The binder covered a patch on Leptospira hypoxanthine phosphoribosyltransferase made up of one face of a helix, the start of the following strand, and a nearby short helix and loop. This surface mixed hydrophobic side chains with serines, lysines and glutamates. All structures and binding effects described here were predicted by computation, and none was measured experimentally.

Target sequence: MKNNTSNFNNIPFQTLFNEEMISSRVKELGLQIANDYQGKNPVFVCVLRGGIYFFSDLTKAVPIPIELDFIQAKSYVGMESSGNVELIKDLDSEISGRDILIVEDIVDTGRTLKFLISHILSKKPKSLEIASLLFKEGGEAVGYPIKYIGWNIGKEFVIGYGLDYDGKFRNLPGVFIYSEE

Starting minibinder, 67 residues: MTEFEENIADFREFAENMNEDLLEKHLRYQKRLLALKGPNYEQVKERVKITKKRLRELAREEKRRRQ

Modelled complex:
């Protein structure tokens, strides 16, 4: 009963993707994105909060001129399908006629991402693509193609590298499977 | 409302806000998904229908503007 209740370091964390794997994969994606966006001066949009680590590493791996912006939305706990999503921080930039890349940490059932796609599309960008470090089984329900995917994963509950459990573990230096003993 | 119906309503909203280039790109993507016959085949069929309808609507709007 007392194992793991007083110290989160006692919770078993199976490494799924370590720092080296993430760095290598981000470099590959960055070069692909640079090739696709050459000459377009795109706006890369970080989905806060979970996207900050992937966004930071990815943008440094894209060796072309880009602009950065940030957006944050929050869904209500326990209301997965009824779906009120609140926009906490909107874009600072005018994006009408611009090429936009949304950068996410993980695509799953996608309530927040669906809201953000609709919101951004309503601003009439020239184009919209999505990069996500992780694509979870079932993420096809979002209904918008994810052009740049780090890894496909199953139904595992993952933490680290921006991904949280109850606001914790975002700063772990890799992606881990969260489990209890 | 079922999860299927909700997903289709969400996609209809996307399609209403897409320009012609995005709609054409999305149509090609959805047709590739149909060929794979994956677990979301029925949703993809509905998305194709919605995308094609929106493209026809934009074509009619373009003709009206030229007059």
């Amino acid at each position: 009963m007392k194992n793991n209740t007083s110290n989160f370091n006692n919770i078993p964390f199976q490494t799924l993707f370590n720092e080296e794997m993430i760095s290598s994969r981000v470099k590959e994606l960055g070069l692909q994105i640079a090739n696709d966006y050459q000459g377009k001066n795109p706006v890369f949009v970080c989905v806060l909060r979970g996207g900050i680590y992937f966004f930071s590493d990815l943008t440094k791996a894209v060796p072309i001129p880009i602009e950065l912006d940030f957006i944050q939305a929050k869904s209500y706990v326990g209301m997965e399908s009824s779906g009120n999503v609140e926009l906490i921080k909107d874009l600072d930039s005018e994006i009408s006629g611009r090429d936009i890349l949304i950068v996410e940490d993980i695509v799953d059932t996608g309530r927040t991402l669906k809201f953000l796609i609709s919101h951004i599309l309503s601003k009439k960008p020239k184009s919209l693509e999505i990069a996500s470090l992780l694509f979870k089984e079932g993420g096809e329900a979002v209904g918008y193609p994810i052009k740049y995917i780090g890894w496909n994963i199953g139904k595992e509950f993952v933490i680290g590298y921006g991904l949280d459990y109850d606001g914790k573990f975002r700063n772990l230096p890799g992606v881990f499977i969260y489990s209890e003993e | 409302m079922t999860e299927f119906e909700e997903n289709i309503a969400d996609f209809r909203e996307f399609a209403e806000n897409m320009n012609e280039d995005l709609l054409e790109k999305h149509l090609r993507y959805q047709k590739r998904l149909l060929a794979l016959k994956g677990p979301n085949y029925e949703q993809v069929k509905e998305r194709v229908k919605i995308t094609k309808k929106r493209l026809r609507e934009l074509a009619r709007e373009e003709k009206r503007r030229r007059q």

Binder helix 1 lay along the target helix from K114 to S122, while binder helix 2 met target E129, Y144 and P145. Each design was made from the current lead, initially the starting sequence, and compared with it. Edits always refer to binder residues.

## Design 1: F14H

F14, in helix 1, rested against target K114, I117, S118, L121 and Y144. Replacing it with histidine caused a large predicted loss. The variant could not be placed reliably on the target, probably because a smaller, polar ring was a poor partner for the hydrophobic surface formed by target I117, L121 and Y144.

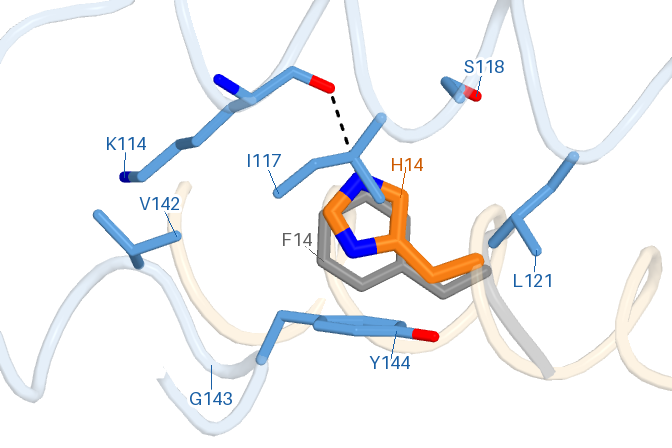
F14H beside target I117, L121 and Y144, with the old side chain in gray, the new one in orange and target residues in blue. Here and below, any dashes link polar atoms that lie close in one sampled model; some don't hold up in repeat predictions, and the text doesn't count them.

## Design 2: N17W+K25E

N17 in helix 1 touched target L121 and S122, and K25 in helix 2 formed a salt bridge with target E129. The variant was expected to be a weaker binder. W17 kept the same partners, whereas E25 put a negative charge beside target E129. Repulsion was the likelier cause, although the edits were not separated.

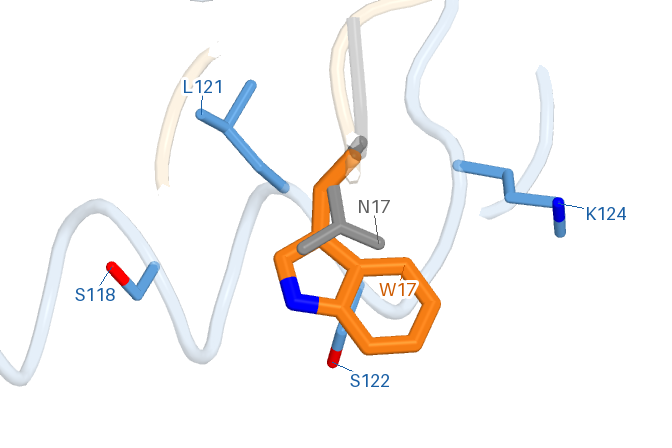
N17W with target S118, L121, S122 and K124.

## Design 3: R47L

From helix 3, R47 donated a hydrogen bond to the backbone of target E140. Leucine here gave a predicted loss. L47 made no lasting contact with the target, presumably because it lacked both the reach of arginine and its hydrogen-bonding group.

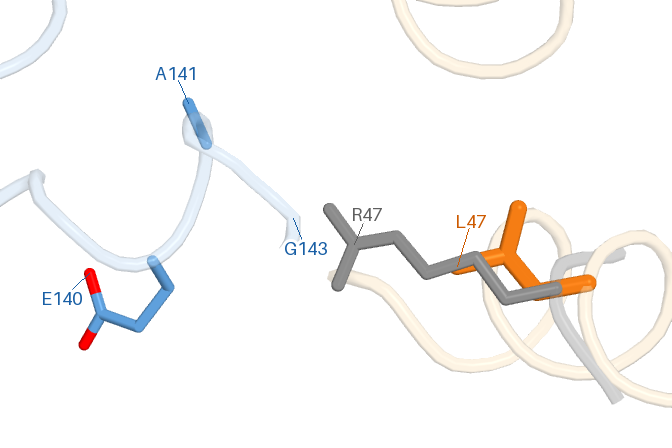
R47L with target E140, A141 and G143.

## Design 4: D10W+M18F

D10 in helix 1 lay against target K114 and formed a salt bridge with it, while M18, in the following loop, contacted target L121 and Y144. A large loss was predicted for the pair. No dependable binding arrangement emerged. Two rigid aromatic side chains may have crowded the interface, but neither could be blamed individually.

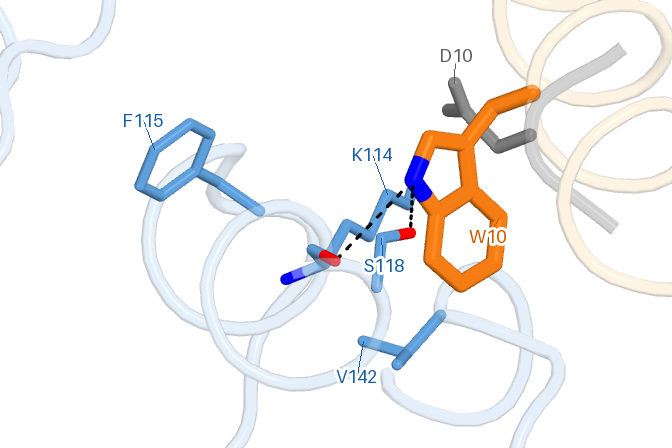
D10W with target K114, F115, S118 and V142.

## Design 5: N7W

N7, early in helix 1, was hydrogen-bonded to target K114. With tryptophan there, the design was expected to be a much weaker binder. W7 touched target A141 instead, and binder E13 gained a hydrogen bond to target S118. These contacts apparently did not make up for replacing a small polar partner of the lysine with a bulky ring.

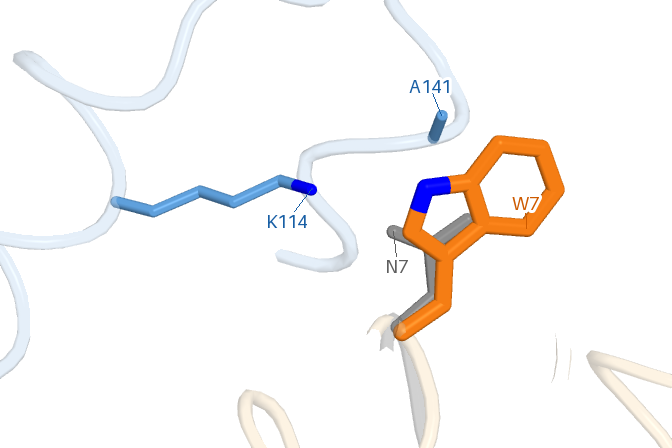
N7W with target K114 and A141.

## Design 6: L22Y+Q30R

Both edits fell in helix 2, where L22 lightly brushed target L121, K126, S127, L128 and Y144, and Q30 just reached target G143. The result was a large predicted loss, and the binder's position became uncertain. Tyrosine may have been too large for a site with so many close neighbors, though the arginine could also have contributed.

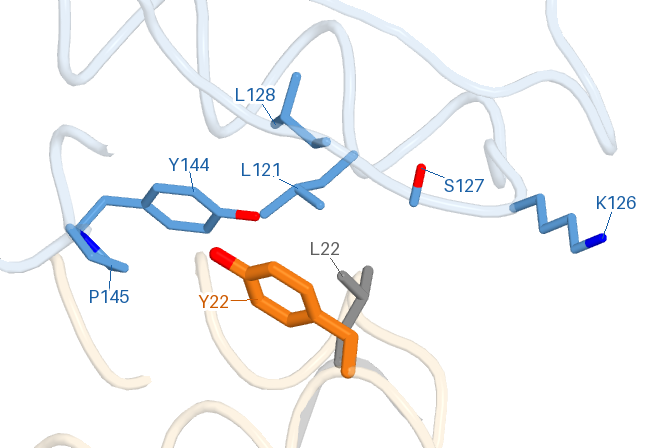
L22Y, overlaid on the earlier design's pose, with target L121, K126, S127, L128 and Y144.

## Design 7: D10M+Y29E

These edits replaced D10, the salt-bridge partner of target K114, and Y29, which leaned on target P145 from helix 2. Predicted binding was essentially unchanged, and the edits were not kept. M10 and E29 still touched the same respective residues, and binder E13 gained a hydrogen bond to target S118. The salt bridge thus seemed dispensable in this combination, perhaps because methionine could lie along the hydrocarbon part of the lysine.

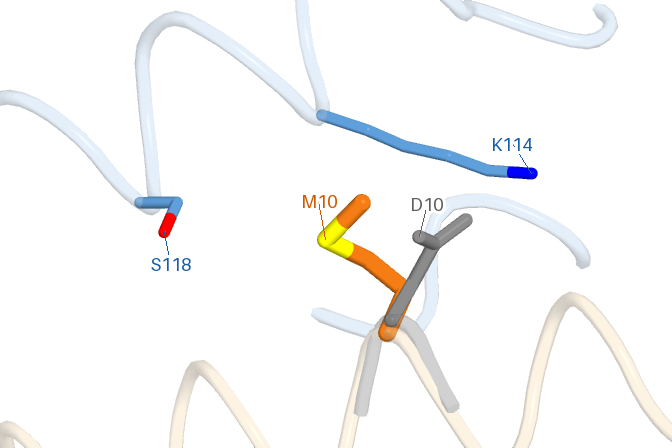
D10M with target K114 and S118.

## Design 8: H26W

H26 in helix 2 sat against target Y144 and P145. Enlarging it to tryptophan led to a large predicted loss. The complex was too uncertain for contacts to be assigned, but the fused rings plausibly needed more room than the tyrosine and proline allowed.

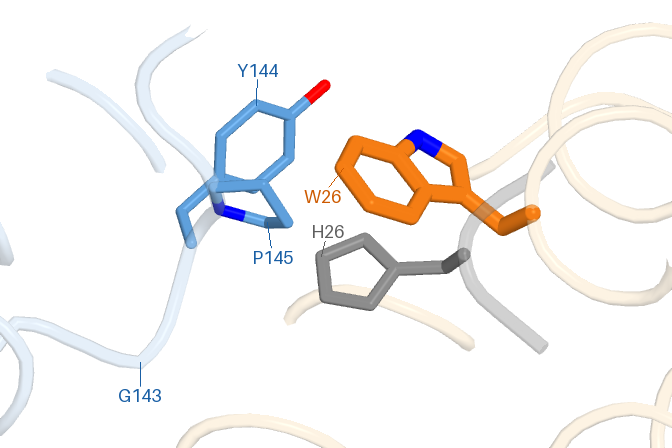
H26W with target G143, Y144 and P145.

## Design 9: E6Q

E6 in helix 1 made only glancing contact with target S81. Its neutral counterpart, glutamine, was expected to bind about equally well and was not retained. Q6 settled against target S81, and binder N17 gained a hydrogen bond to target K124. The charge at this peripheral position appeared to matter little.

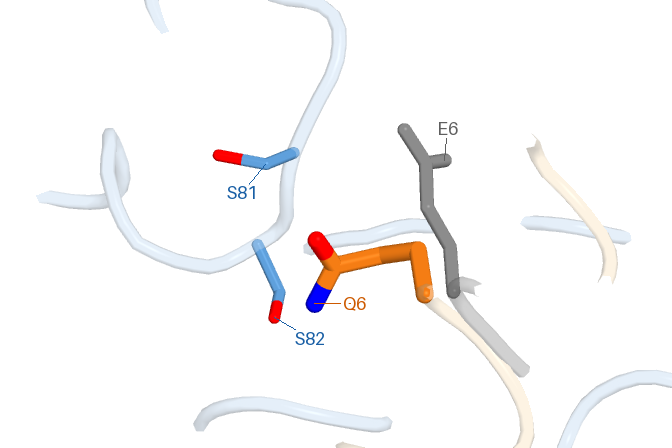
E6Q with target S81 and S82.

## Design 10: N17H+K25M

N17 bordered target L121 and S122, and K25 was paired with target E129. Changing them to histidine and methionine was expected to give a much weaker binder. The variant had no well-defined position on the target. Methionine could not preserve the salt bridge, but that alone would not explain why this pair fared worse than the charge-reversing N17W+K25E.

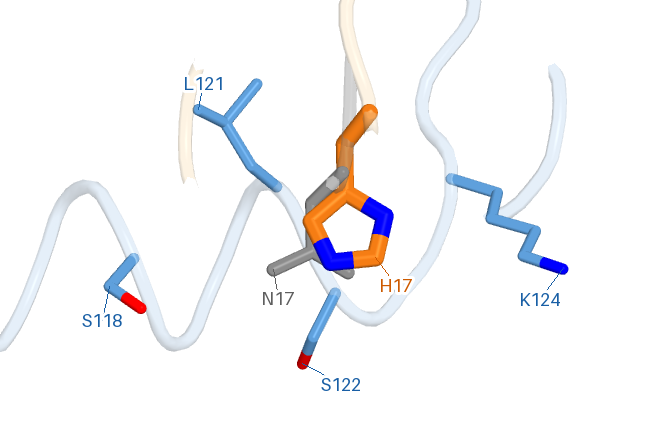
N17H with target S118, L121, S122 and K124.

## Design 11: H26M

The histidine facing target Y144 and P145 was replaced by methionine. This produced a large predicted gain, and the design became the current lead. M26 contacted the same two residues, while new hydrogen bonds joined binder N17 to target K124 and binder R47 to the backbone of target A141. A flexible, nonpolar chain probably fitted the two target rings better than polar histidine or bulky tryptophan.

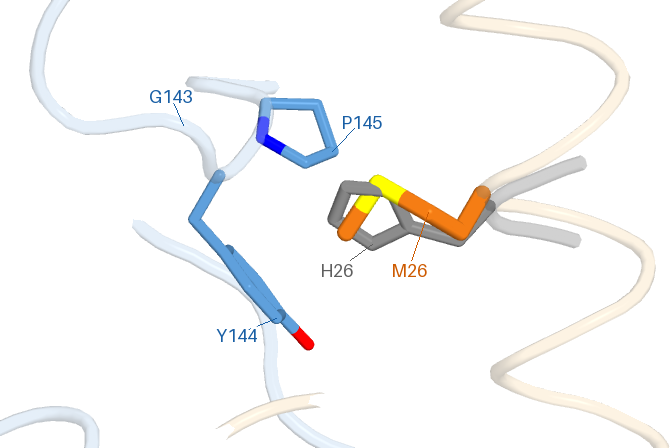
H26M with target G143, Y144 and P145.

## Design 12: F11H+N40F

In the current lead, F11 of helix 1 grazed target G143, and loop residue N40 scarcely reached target E140 and A141. The variant was expected to be a stronger binder, and both edits were carried forward with H26M. H11 had no persistent target contact, whereas F40 rested on target E140 and A141. Binder F14 lost contact with target K114, and binder R47 lost its hydrogen bond to target A141. Added surface coverage by F40 was a plausible source of the gain, but neither edit was tried alone.

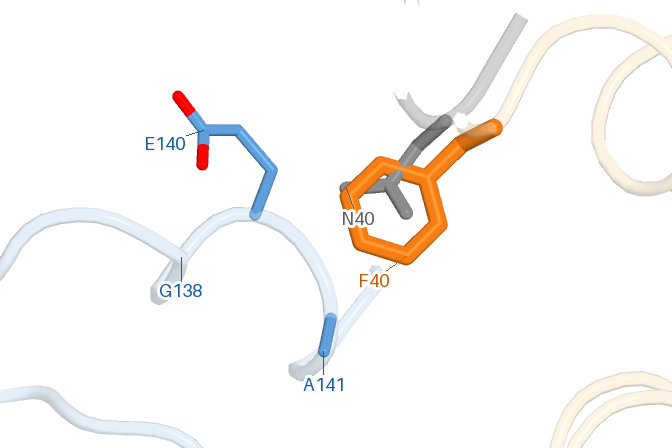
N40F with target G138, E140 and A141.

## Design 13: F14M+N17G

F14 now contacted target I117, S118, L121 and Y144, while N17 touched target L121 and S122 and was hydrogen-bonded to target K124. Editing both left predicted binding about level, so the current lead stood. M14 met target K114, I117, S118 and L121, and G17 made only faint contacts. Target K124 gained a hydrogen bond to the backbone of binder E16 but came near the positively charged binder R54. Binder E13 lost its hydrogen bond to target S118, and binder M26 its contact with target P145. These shifts may have offset one another.

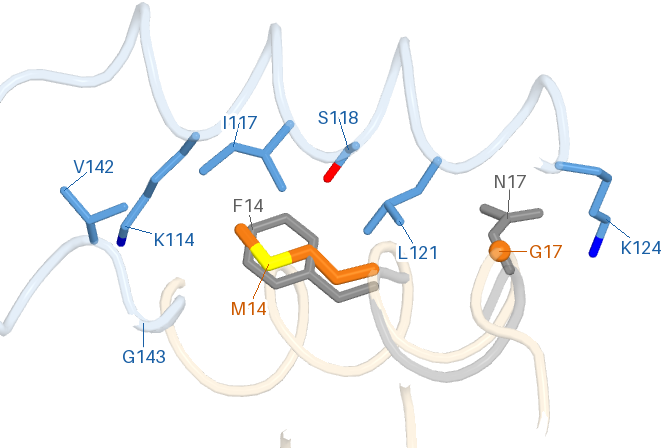
F14M+N17G with target K114, I117, S118, L121 and K124.

## Design 14: F14M

The phenylalanine lying on target I117, S118, L121 and Y144 was next changed to methionine alone. Neither a gain nor a loss was predicted, and F14 was kept. M14 contacted target K114, I117 and L121, and binder D10 also came to rest against target K114. Taken with F14H, this suggested that the position needed hydrophobic character more than an aromatic ring.

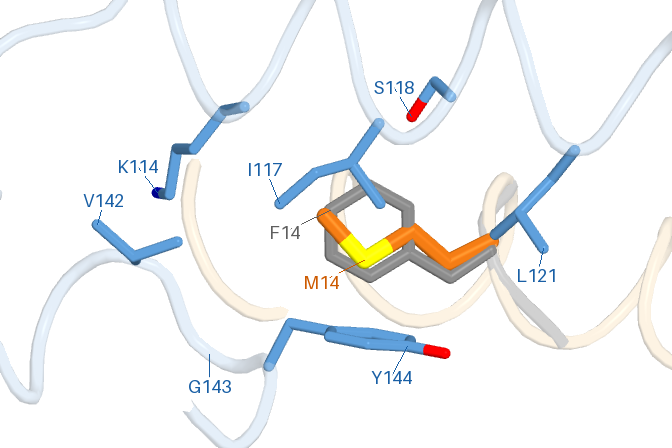
F14M with target K114, I117, L121 and Y144.

## Design 15: M26K

Lysine replaced the methionine that covered target Y144 and P145. The predicted loss was large, and no reliable complex was obtained. Lysine is also long and flexible, so the likely problem was the cost of burying its charge against a mostly nonpolar surface.

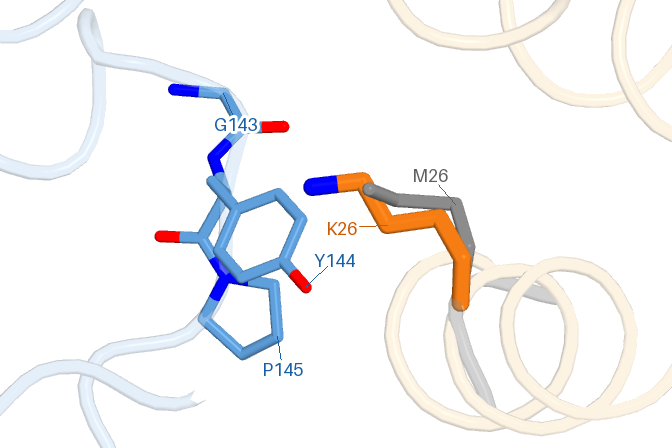
M26K, overlaid on the earlier design's pose, with target G143, Y144 and P145.

## Design 16: N17G

This edit removed the side chain that touched target L121 and S122 and bonded to target K124. The design was expected to bind much like the current lead and was not adopted. G17 only skimmed target L121 and K124, and binder F14 regained contact with target K114. Target K124 again bonded to the backbone of binder E16 and lay near binder R54. The backbone bond may have substituted for the one made by asparagine.

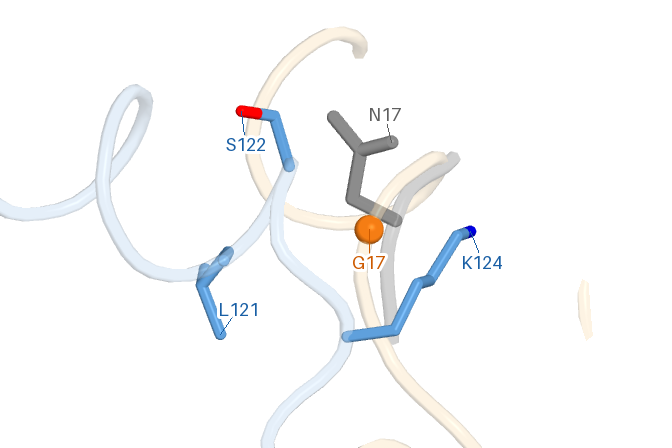
N17G with target L121, S122 and K124.

## Design 17: M26F

M26, against target Y144 and P145, was changed to phenylalanine. A much weaker binder was predicted. F26 retained both partners, but binder L22 lost the contact it had by then made with target S127. Hydrophobicity alone therefore seemed insufficient, and the rigid ring may have disturbed the seating of helix 2.

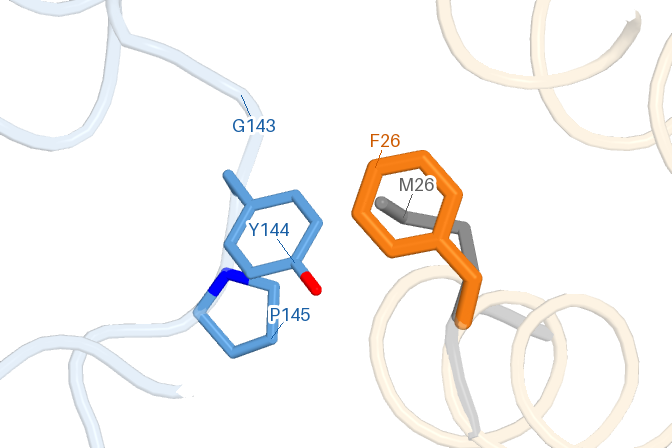
M26F with target G143, Y144 and P145.

## Design 18: L22F

L22 in helix 2 lay against target S127. Phenylalanine in its place brought a large predicted loss. F22 reached target L121, K126, S127 and L128, and binder F40 added a contact with target G138. However, binder F14 parted from target Y144, and hydrogen bonds were lost from binder E13 to target S118 and from binder N19 to the backbone of target K126. The ring seemed to act as a wedge, making its own contacts at the expense of its neighbors'.

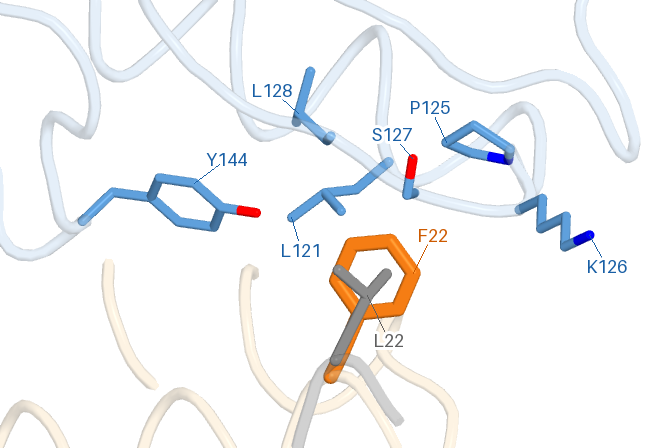
L22F with target L121, K126, S127, L128 and Y144.

## Final design and target preferences

The best design overall was design 12, which carried F11H+H26M+N40F. It was expected to be a much stronger binder than the starting sequence, and its interface was modelled with confidence.

Final sequence: MTEFEENIADHREFAENMNEDLLEKMLRYQKRLLALKGPFYEQVKERVKITKKRLRELAREEKRRRQ

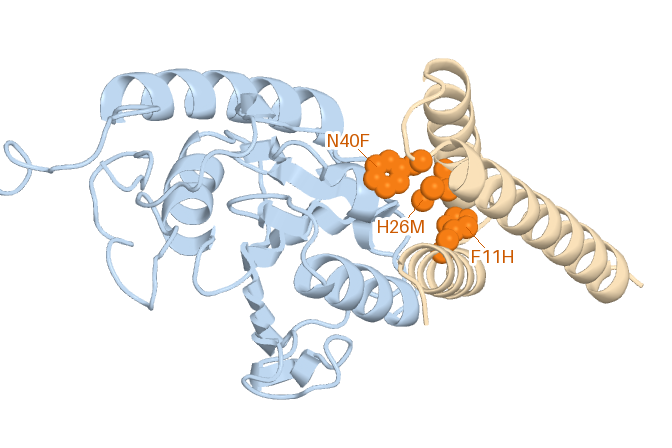
The final complex, with the target in pale blue, the binder in pale orange and the side chains changed by F11H+H26M+N40F as orange spheres.

The predictions favored a closely fitted hydrophobic center over target I117, L121, Y144 and P145. Binder position 26 did best with flexible, uncharged methionine, and position 14 accepted phenylalanine or methionine. Position 22 preferred leucine to an aromatic ring, and binder M18 completed the cover of target L121 and Y144. At the edge, binder F40 on target E140 and A141 was favored when introduced together with H11.

Around this center, the predictions favored keeping polar partners: binder N7 for target K114, probably binder K25 for target E129, and, at least in the starting design, binder R47 for the backbone of target E140. Other binder positions were more tolerant, since E6Q, N17G and the pair D10M+Y29E changed predicted binding little. The choices to avoid were histidine at binder position 14, lysine at 26, probably a negative charge facing target E129, and bulky aromatic side chains at 7, 22 and 26, even where they touched more of the target.